Target: Transcriptional regulator with XRE-family HTH domain, from Spirosomataceae.

Target sequence: MANYSKEILQNNVFNLLRFSGITYEQFANILEISLRKLKYVKNGESEFSIADVSKIAIFFDKSFAEITTKKIEVDRNFRNELLNIHRKNVEYRKILEDRPSIPYAIEFILVFDSEFENSELEVKQILQVFRKYGWDYRSPSVSKELKKMKNIILSKPHHEKKGTNLYSKAILQQNV

Starting binder, a 64-residue minibinder: HILTLEQLMALLDRYQRQYREFLRRNGRDGRSRRARRIRRRLERRIRAIEKRMEELLRFLRSQQ

Predicted starting complex, target first:
Amino acid sequence: MANYSKEILQNNVFNLLRFSGITYEQFANILEISLRKLKYVKNGESEFSIADVSKIAIFFDKSFAEITTKKIEVDRNFRNELLNIHRKNVEYRKILEDRPSIPYAIEFILVFDSEFENSELEVKQILQVFRKYGWDYRSPSVSKELKKMKNIILSKPHHEKKGTNLYSKAILQQNV
Amino acid sequence: HILTLEQLMALLDRYQRQYREFLRRNGRDGRSRRARRIRRRLERRIRAIEKRMEELLRFLRSQQ
Repeated sequence: MANYSKEILQNNVFNLLRFSGITYEQFANILEISLRKLKYVKNGESEFSIADVSKIAIFFDKSFAEITTKKIEVDRNFRNELLNIHRKNVEYRKILEDRPSIPYAIEFILVFDSEFENSELEVKQILQVFRKYGWDYRSPSVSKELKKMKNIILSKPHHEKKGTNLYSKAILQQNV
Repeated sequence: HILTLEQLMALLDRYQRQYREFLRRNGRDGRSRRARRIRRRLERRIRAIEKRMEELLRFLRSQQ
């Protein structure tokens, strides 16, 4: 009687992906599936095969049983843990040494950056923050993710520049 | 003798643990013919178990 759960599996996989800073494109390539299939699984329109789950478990250094039956807890150090685990895999090391996904950079780096903590920034200034870490993202891609991540990022119109938004850290005062 | 899903998962976990340890030490493309043989053997065993698990899950779904 295995407690295999599709819901537990999906929650684990996409949470591990979130903390890994790996893009959907990179993850689809690791799994050898299309980006379209990965998005369908995310939306509940398709399922991972057993072979897919096996590859996922190996990549994230989890047992098949752990990832399918129990909630897995990780923190923002998980990306560095994966880098150490995969240090002898040239392809995976390159992915994990490259710039992280934009959602990862916002949630786990920008939010803790002193310039962002101390002031409201427009996208151009946020791009400069990321360049301090050696990361060169496209302005439209960063703007898109900032607008989507409303639980972490507040946006408002710039007080002087028409058509420009200012971004700041959201305050989570109801998280008790 | 028919293995349960739980028994197949336990068997898969054993070989995957060996495979992850191998990859951690050697990387995917091991530097020797021996290392590549070990890698391919583990991969074949893992794939065989995956296929049996897929067949079992398909069978169990057809029973519903």

The structures and binding outcomes described here are all computed; no laboratory measurement of affinity supports them.

### Design 1: R20Y + L23I + R25K + E50D

The parent is the starting binder. In its helix 1, Arg20 lies against the target's Ile58 and Asp61, forms a salt bridge with Asp61 and hydrogen-bonds to the backbone of Lys62. Leu23 and Arg25 make only slight contact, both near the target's Lys88. In helix 2, Glu50 rests on Ile50, Ala51 and Ser54 and hydrogen-bonds to Ser54.

The design strongly underperforms the parent in silico, so the starting binder remains the parent. Tyr20 only grazes Ile58 and Ile85, and the binder's Arg24 also loses its salt bridge with Asp61. Asp50 keeps the bond to Ser54. A likely factor is the missing positive charge at position 20, since tyrosine cannot pair with Asp61.

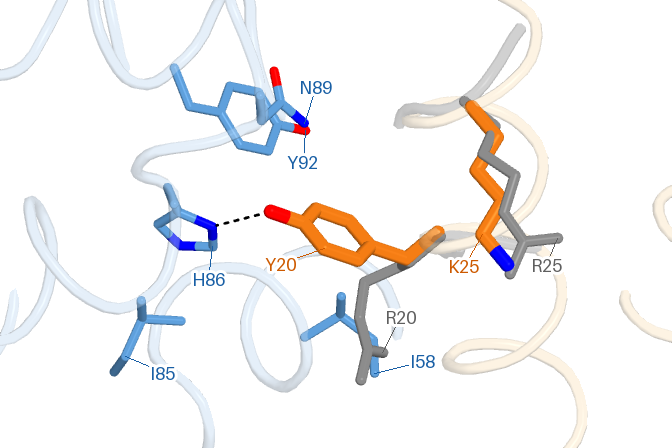
R20Y and R25K, with the old binder laid onto the new pose: old side chains in gray, new ones in orange, and target residues including Ile58, Ile85 and Asn89 in blue. The close-ups each come from a single predicted structure, whose polar contacts are dashed; the text follows the consensus of the predictions, so the two can differ.

### Design 2: E6Q + N26G + R61N

Glu6, early in helix 1, hydrogen-bonds to the backbone of the target's Met1. Asn26, near the end of that helix, grazes Lys88. Arg61, late in helix 2, forms a salt bridge with the target's Glu47.

This is a much poorer predicted binder, and the parent is unchanged. Gln6 and Asn61 have no lasting contact with the target, while Gly26 still grazes Lys88. Asparagine is shorter than arginine and uncharged, which probably explains the lost pairing with Glu47; how much each mutation costs cannot be separated.

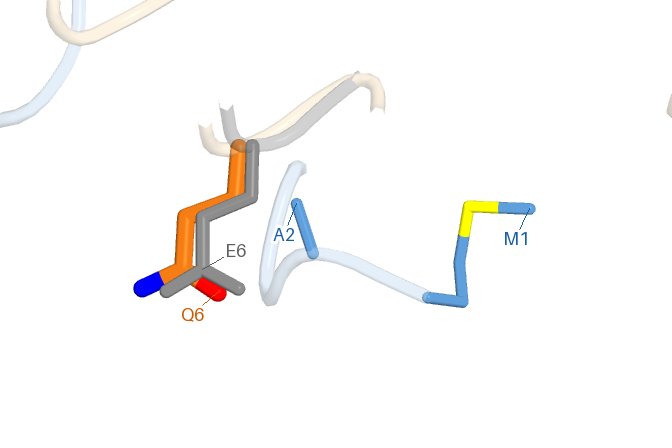
E6Q beside the target's Met1 and Ala2.

### Design 3: R20K + R28T + M53I

Here Arg20, with its contacts to Ile58, Asp61 and Lys62, becomes another basic residue. Arg28, in the loop between the helices, lightly touches the target's Asn89. Met53, in helix 2, sits against Ile50 and Phe64.

Predicted binding is about level with the parent, which is kept. Lys20 retains the salt bridge with Asp61 but not the hydrogen bond to Lys62. Thr28 rests more fully on Asn89, and Ile53 covers the same two residues as methionine did. The conserved charge at position 20 and the conserved greasy character at 53 plausibly account for the small net effect.

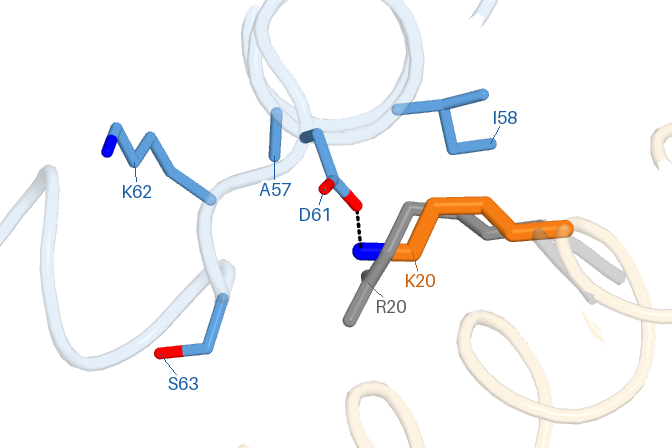
R20K near the target's Ile58, Asp61 and Lys62.

### Design 4: E6P + R25E + G27D

Glu6 again gives up its place beside Met1. Arg25, in helix 1, and Gly27, in the loop, both touch Lys88 only lightly.

The result is a predicted loss, plain but not among the largest, and the parent stays. Pro6 has no steady contact with the target, whereas Glu25 and Asp27 still just brush Lys88. Proline has no side-chain group for hydrogen bonding, which may contribute. The two new acids near a lysine bring no visible salt bridge.

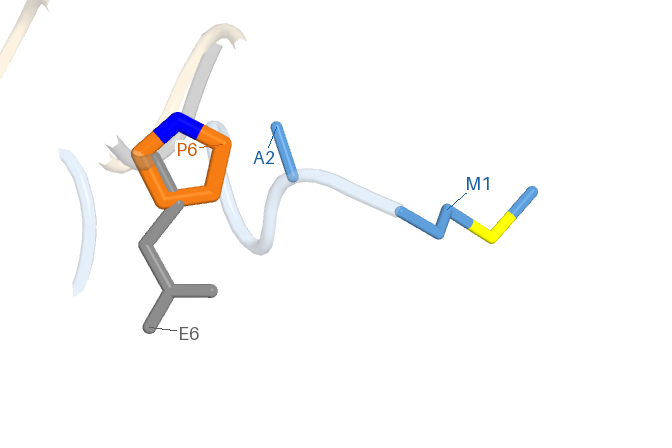
E6P beside the target's Met1 and Ala2.

### Design 5: E6V + D13E + M53Q + R61H

Four contact positions change together: Glu6 at Met1, Asp13 in helix 1 with a light touch on the target's Ser63 and Phe64, Met53 against Ile50 and Phe64, and Arg61 paired with Glu47.

The design falls far behind the parent, which is retained. The model gives no trustworthy placement, so the new contacts cannot be read. Putting polar glutamine where methionine met two greasy residues is one possible cause among four.

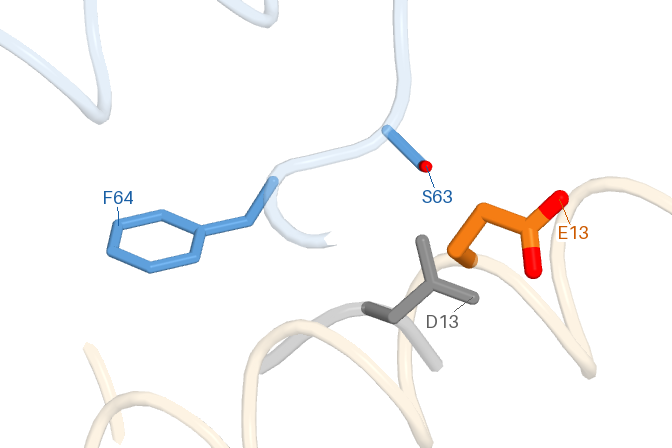
D13E near the target's Ser63 and Phe64.

### Design 6: D13W + R20M + R24Y + R61V

Asp13 lightly touches Ser63 and Phe64. Arg20 and Arg24, both in helix 1, each form a salt bridge with Asp61, and Arg61 forms one with Glu47.

A large predicted loss follows, and the parent holds. Trp13 lies on Lys62 and Ser63, Met20 keeps only Ile58, and Tyr24 turns to Arg87 and Lys88, hydrogen-bonding to Arg87. Val61 touches nothing steadily. Arg17 picks up a salt bridge with Asp61, yet three basic residues have gone, and that loss of charge probably outweighs the new contacts.

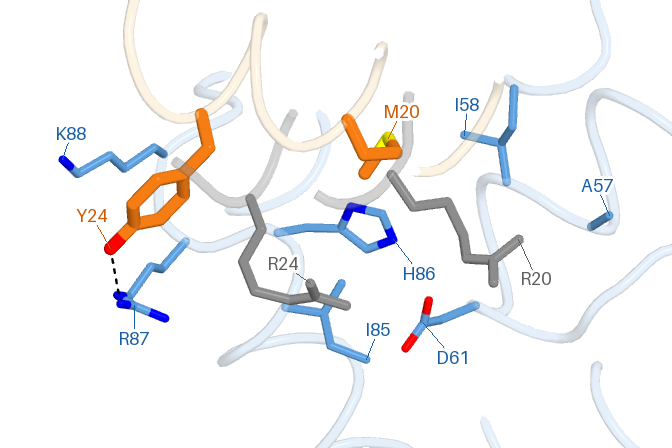
R20M and R24Y near the target's Ile58, Asp61, Arg87 and Lys88.

### Design 7: L5S + E6N + M9I + L12V

All four mutations fall in the first half of helix 1. Leu5 sits on the target's Ala2, Glu6 bonds to Met1, Met9 lies against Phe64 and Ala65, and Leu12 covers Phe64.

This is a poorer predicted binder by a clear margin, so the parent stays. Ser5 contacts Met1 and hydrogen-bonds to its backbone, and Asn6 just reaches Asn3. Ile9 and Val12 keep their partners, but Leu57 in helix 2 loses Ile50. Smaller side chains at 5 and 12 may fill the greasy surface less well.

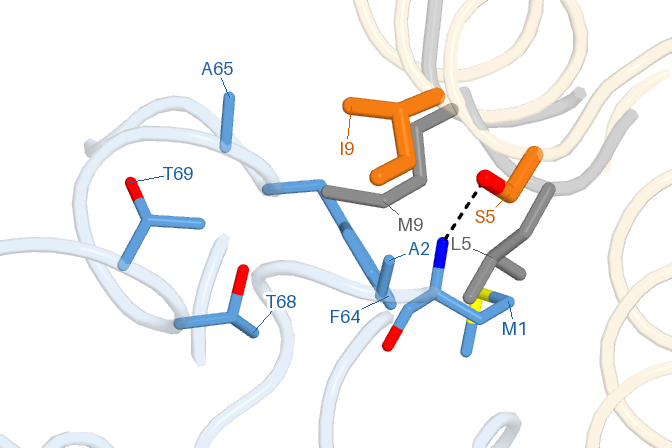
L5S and M9I near the target's Met1, Ala2, Phe64 and Ala65.

### Design 8: L5F + E6A + I46Y + E54Y

Leu5 touches Ala2 and Glu6 bonds to Met1. In helix 2, Ile46 grazes Ser54, while Glu54 lies on Ile50 and hydrogen-bonds to its backbone.

The design is far weaker than the parent by prediction, and the parent is kept. No dependable pose emerges, so the fate of each contact is unknown. Three larger aromatic side chains arrive at once, and crowding is a reasonable suspicion, no more.

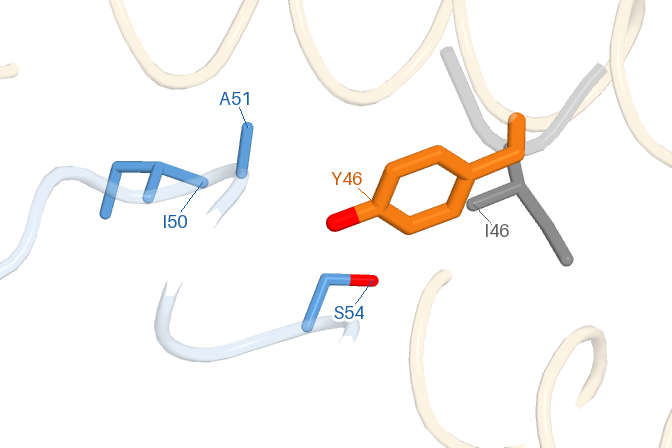
I46Y, laid onto the earlier design's pose, near the target's Ile50, Ala51 and Ser54.

### Design 9: E6L + L12M + E50P

Glu6 bonds to Met1, Leu12 covers Phe64, and Glu50 contacts Ile50, Ala51 and Ser54, with a hydrogen bond to the serine.

It greatly underperforms in silico, leaving the parent in place. Leu6 finds no stable partner. Met12 reaches Ser54 as well as Phe64, but Pro50 keeps only Ile50 and Ala51, and Arg61 loses its salt bridge with Glu47. Proline typically disrupts a helix when placed inside one, a likely problem at position 50.

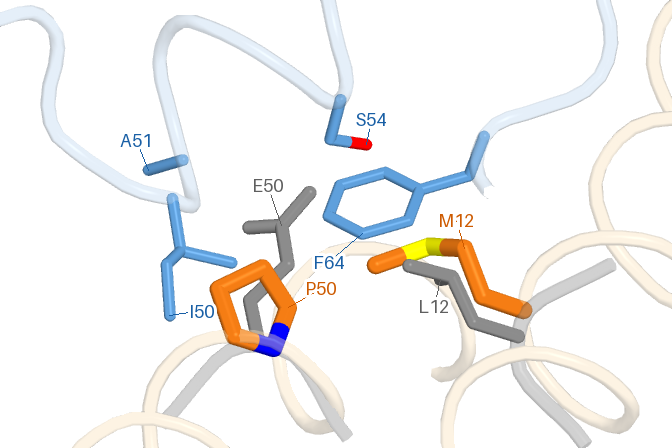
L12M and E50P near the target's Ile50, Ala51, Ser54 and Phe64.

### Design 10: N26H + A35L + M53I + E54A

Asn26 grazes Lys88, and Ala35, at the start of helix 2, does not touch the target. Met53 lies against Ile50 and Phe64. Glu54 rests on Ile50 and hydrogen-bonds to its backbone.

This design outperforms the parent in silico and becomes the new parent. His26 still grazes Lys88, Leu35 remains off the target, and Ile53 and Ala54 both stay on Ile50. The unchanged Asp13 now contacts Ser63 and Phe64 more fully and hydrogen-bonds to Ser63. That polar match may help, but the contacts do not show which mutation earns the gain.

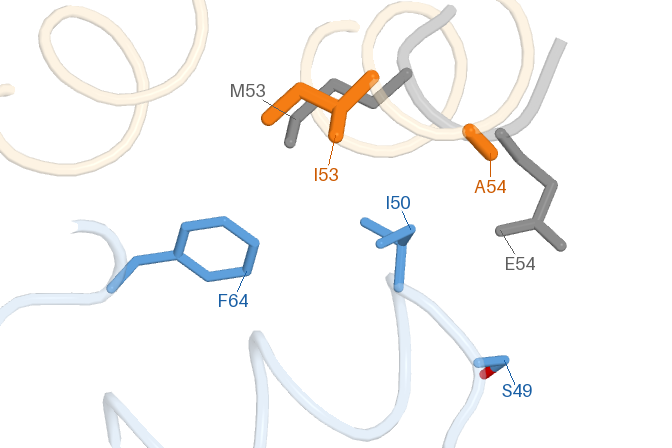
M53I and E54A near the target's Ser49, Ile50 and Phe64.

### Design 11: D13G + R24K + E50D + L60F

In the new parent, Asp13's side chain hydrogen-bonds to Ser63 and to the backbone of Phe64 and Ala65. Arg24 lightly touches Asp61, Ile85 and Lys88. Glu50 bonds to Ser54, and Leu60, in helix 2, sits on Met1.

A steep predicted loss results, and design 10 remains the parent. The pose is unreliable, so no new contacts can be given. Glycine has no side chain to replace aspartate's hydrogen bonds, a plausible contributor.

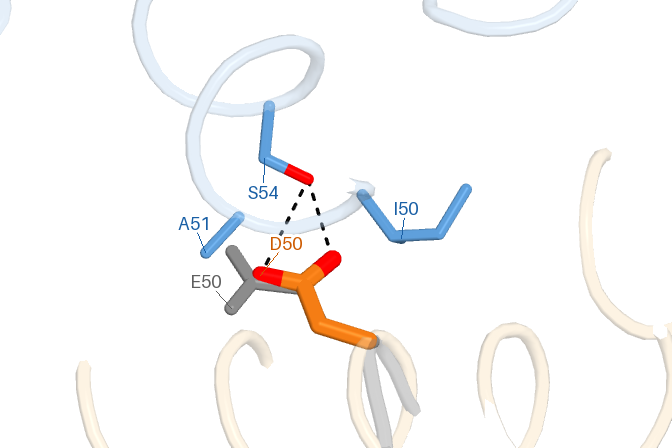
E50D near the target's Ile50, Ala51 and Ser54.

### Design 12: D13M + R20Q + R25Y

Asp13 again gives up its bonds around Ser63, Phe64 and Ala65. Arg20 contacts Ile58 and pairs with Asp61, and Arg25 hydrogen-bonds through its own backbone to Lys88.

The design is a far poorer predicted binder, and the parent is unchanged. The binder shifts on the target: Met13 settles on Ser54, Ala57 and Ile58, Gln20 merely grazes Lys55 and Ile58, and Tyr25 has no steady contact. Uncharged replacements at 13 and 20 cannot restore the lost polar and ionic contacts, which probably matters.

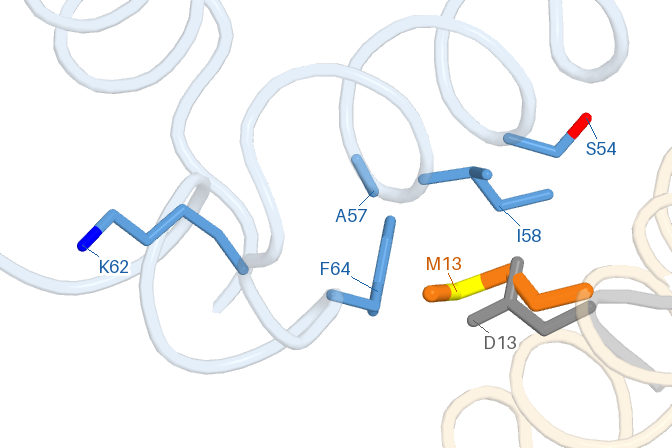
D13M, with the old binder laid onto the new pose, near the target's Ser54, Ala57, Ile58 and Phe64.

### Design 13: E6T + M9I + Q16K + R25Y

Glu6 now only brushes Asn3. Met9 lies on Phe64 and Ala65. Gln16, in helix 1, rests on Ile58 and hydrogen-bonds to Ser54, and Arg25 has its backbone bond to Lys88.

Predicted binding drops sharply, so the parent stays. The model finds no reliable arrangement. A charged lysine at 16, facing greasy Ile58, could be unfavorable, though three other mutations accompany it.

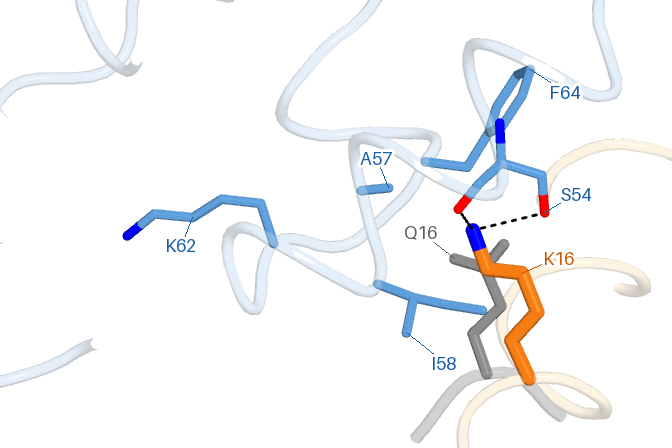
Q16K near the target's Ser54, Ala57, Ile58 and Phe64.

### Design 14: D13Y + R24E + G27D + R61K

Asp13 holds Ser63, Phe64 and Ala65. Arg24 lightly touches a patch that includes Asp61, Gly27 brushes Lys88, and Arg61 pairs with Glu47.

Once more the predicted loss is large, and the parent is retained. With no trustworthy pose, it is unclear whether Lys61 keeps the pairing. Glu24 would place a negative charge near Asp61, a probable source of repulsion.

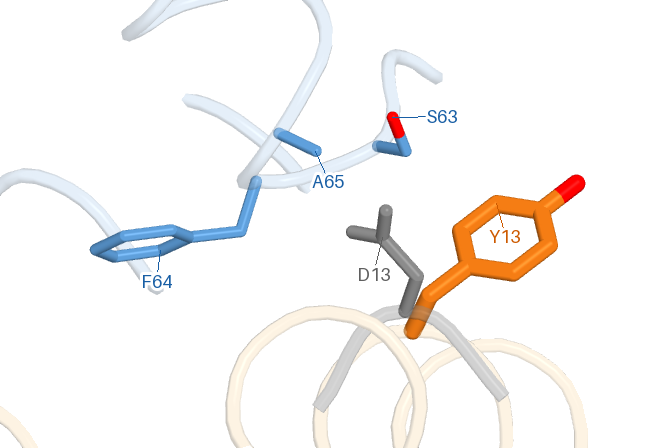
D13Y near the target's Ser63, Phe64 and Ala65.

### Design 15: Q16L + R17E + R20K

These mutations lie close together in helix 1. Gln16 rests on Ile58 and hydrogen-bonds to Ser54, Arg17 has no steady contact, and Arg20 lies on Ile58 and pairs with Asp61.

A clear predicted gain makes this the new parent. Leu16 gives up the hydrogen bonds but covers Ser54, Ile58 and Phe64. Lys20 keeps the salt bridge and hydrogen-bonds to the backbone of Lys62. Glu17 sits near Asp61, an apparent like-charge blemish. Greasy contact at 16 may be what pays, although the three mutations are not tested apart.

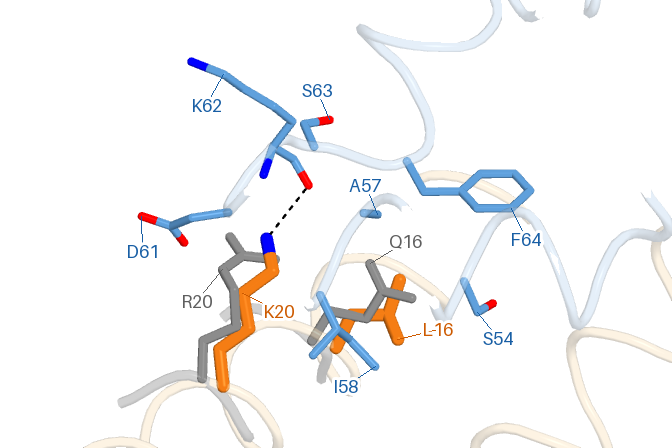
Q16L and R20K near the target's Ser54, Ile58, Asp61 and Phe64.

### Design 16: L12F + K20L + G27F

Leu12 covers Phe64. Lys20, newly inherited, lies on Ile58, pairs with Asp61 and bonds to Lys62's backbone. Gly27 brushes Lys88 from the loop.

The design badly underperforms the parent in silico, and design 15 is kept. No dependable pose is available. Leucine can still meet Ile58 but cannot pair with Asp61, a likely part of the loss.

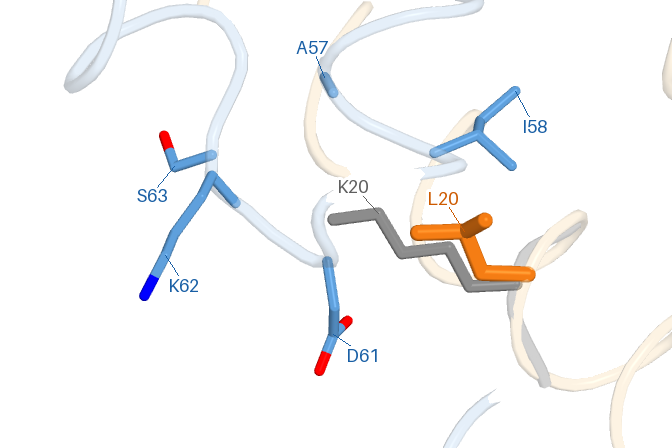
K20L, laid onto the earlier design's pose, near the target's Ile58, Asp61 and Lys62.

### The overall best and what the target favors

Design 15 is the overall best, and by prediction a far better binder than the start.

Final sequence: HILTLEQLMALLDRYLEQYKEFLRRHGRDGRSRRLRRIRRRLERRIRAIEKRIAELLRFLRSQQ

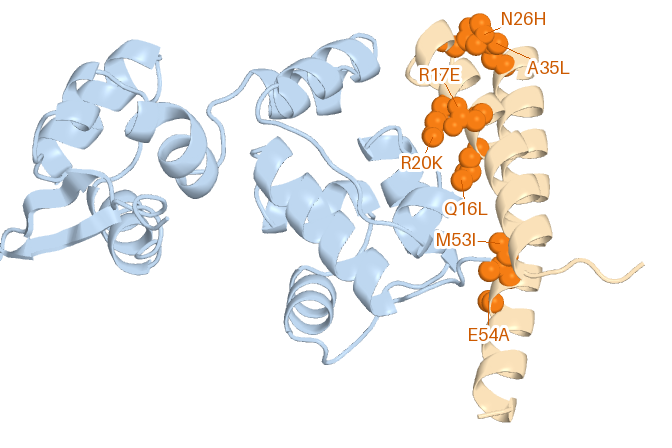
The whole final complex, with the target in pale blue, the binder in pale orange and the side chains that differ from the start as orange spheres.

The predictions favor a binder with a greasy center and well-placed charges around it. Leucines at 12, 16 and 57, Met9 and Ile53 cover the target's Ile50, Ile58 and Phe64. At 53, isoleucine appears in a neutral design and a better one, while glutamine appears only in a much weaker one.

Position 20 wants a positive charge facing Asp61: lysine is acceptable, and every design with an uncharged residue there fares far worse. Asp13 suits the polar edge at Ser63, and all five replacements, even glutamate, coincide with large losses. Glu50 is best left alone, since aspartate and proline both appear only in much weaker designs. Arg61, facing Glu47, looks similarly valuable; even lysine there accompanies a large loss.

What to avoid, on this evidence, is uncharged residues at 20, lysine at 16, proline at 50 and acids near Asp61, though Glu17 is tolerated in the best design. Because mutations were always combined, these are leanings rather than proven single-residue effects.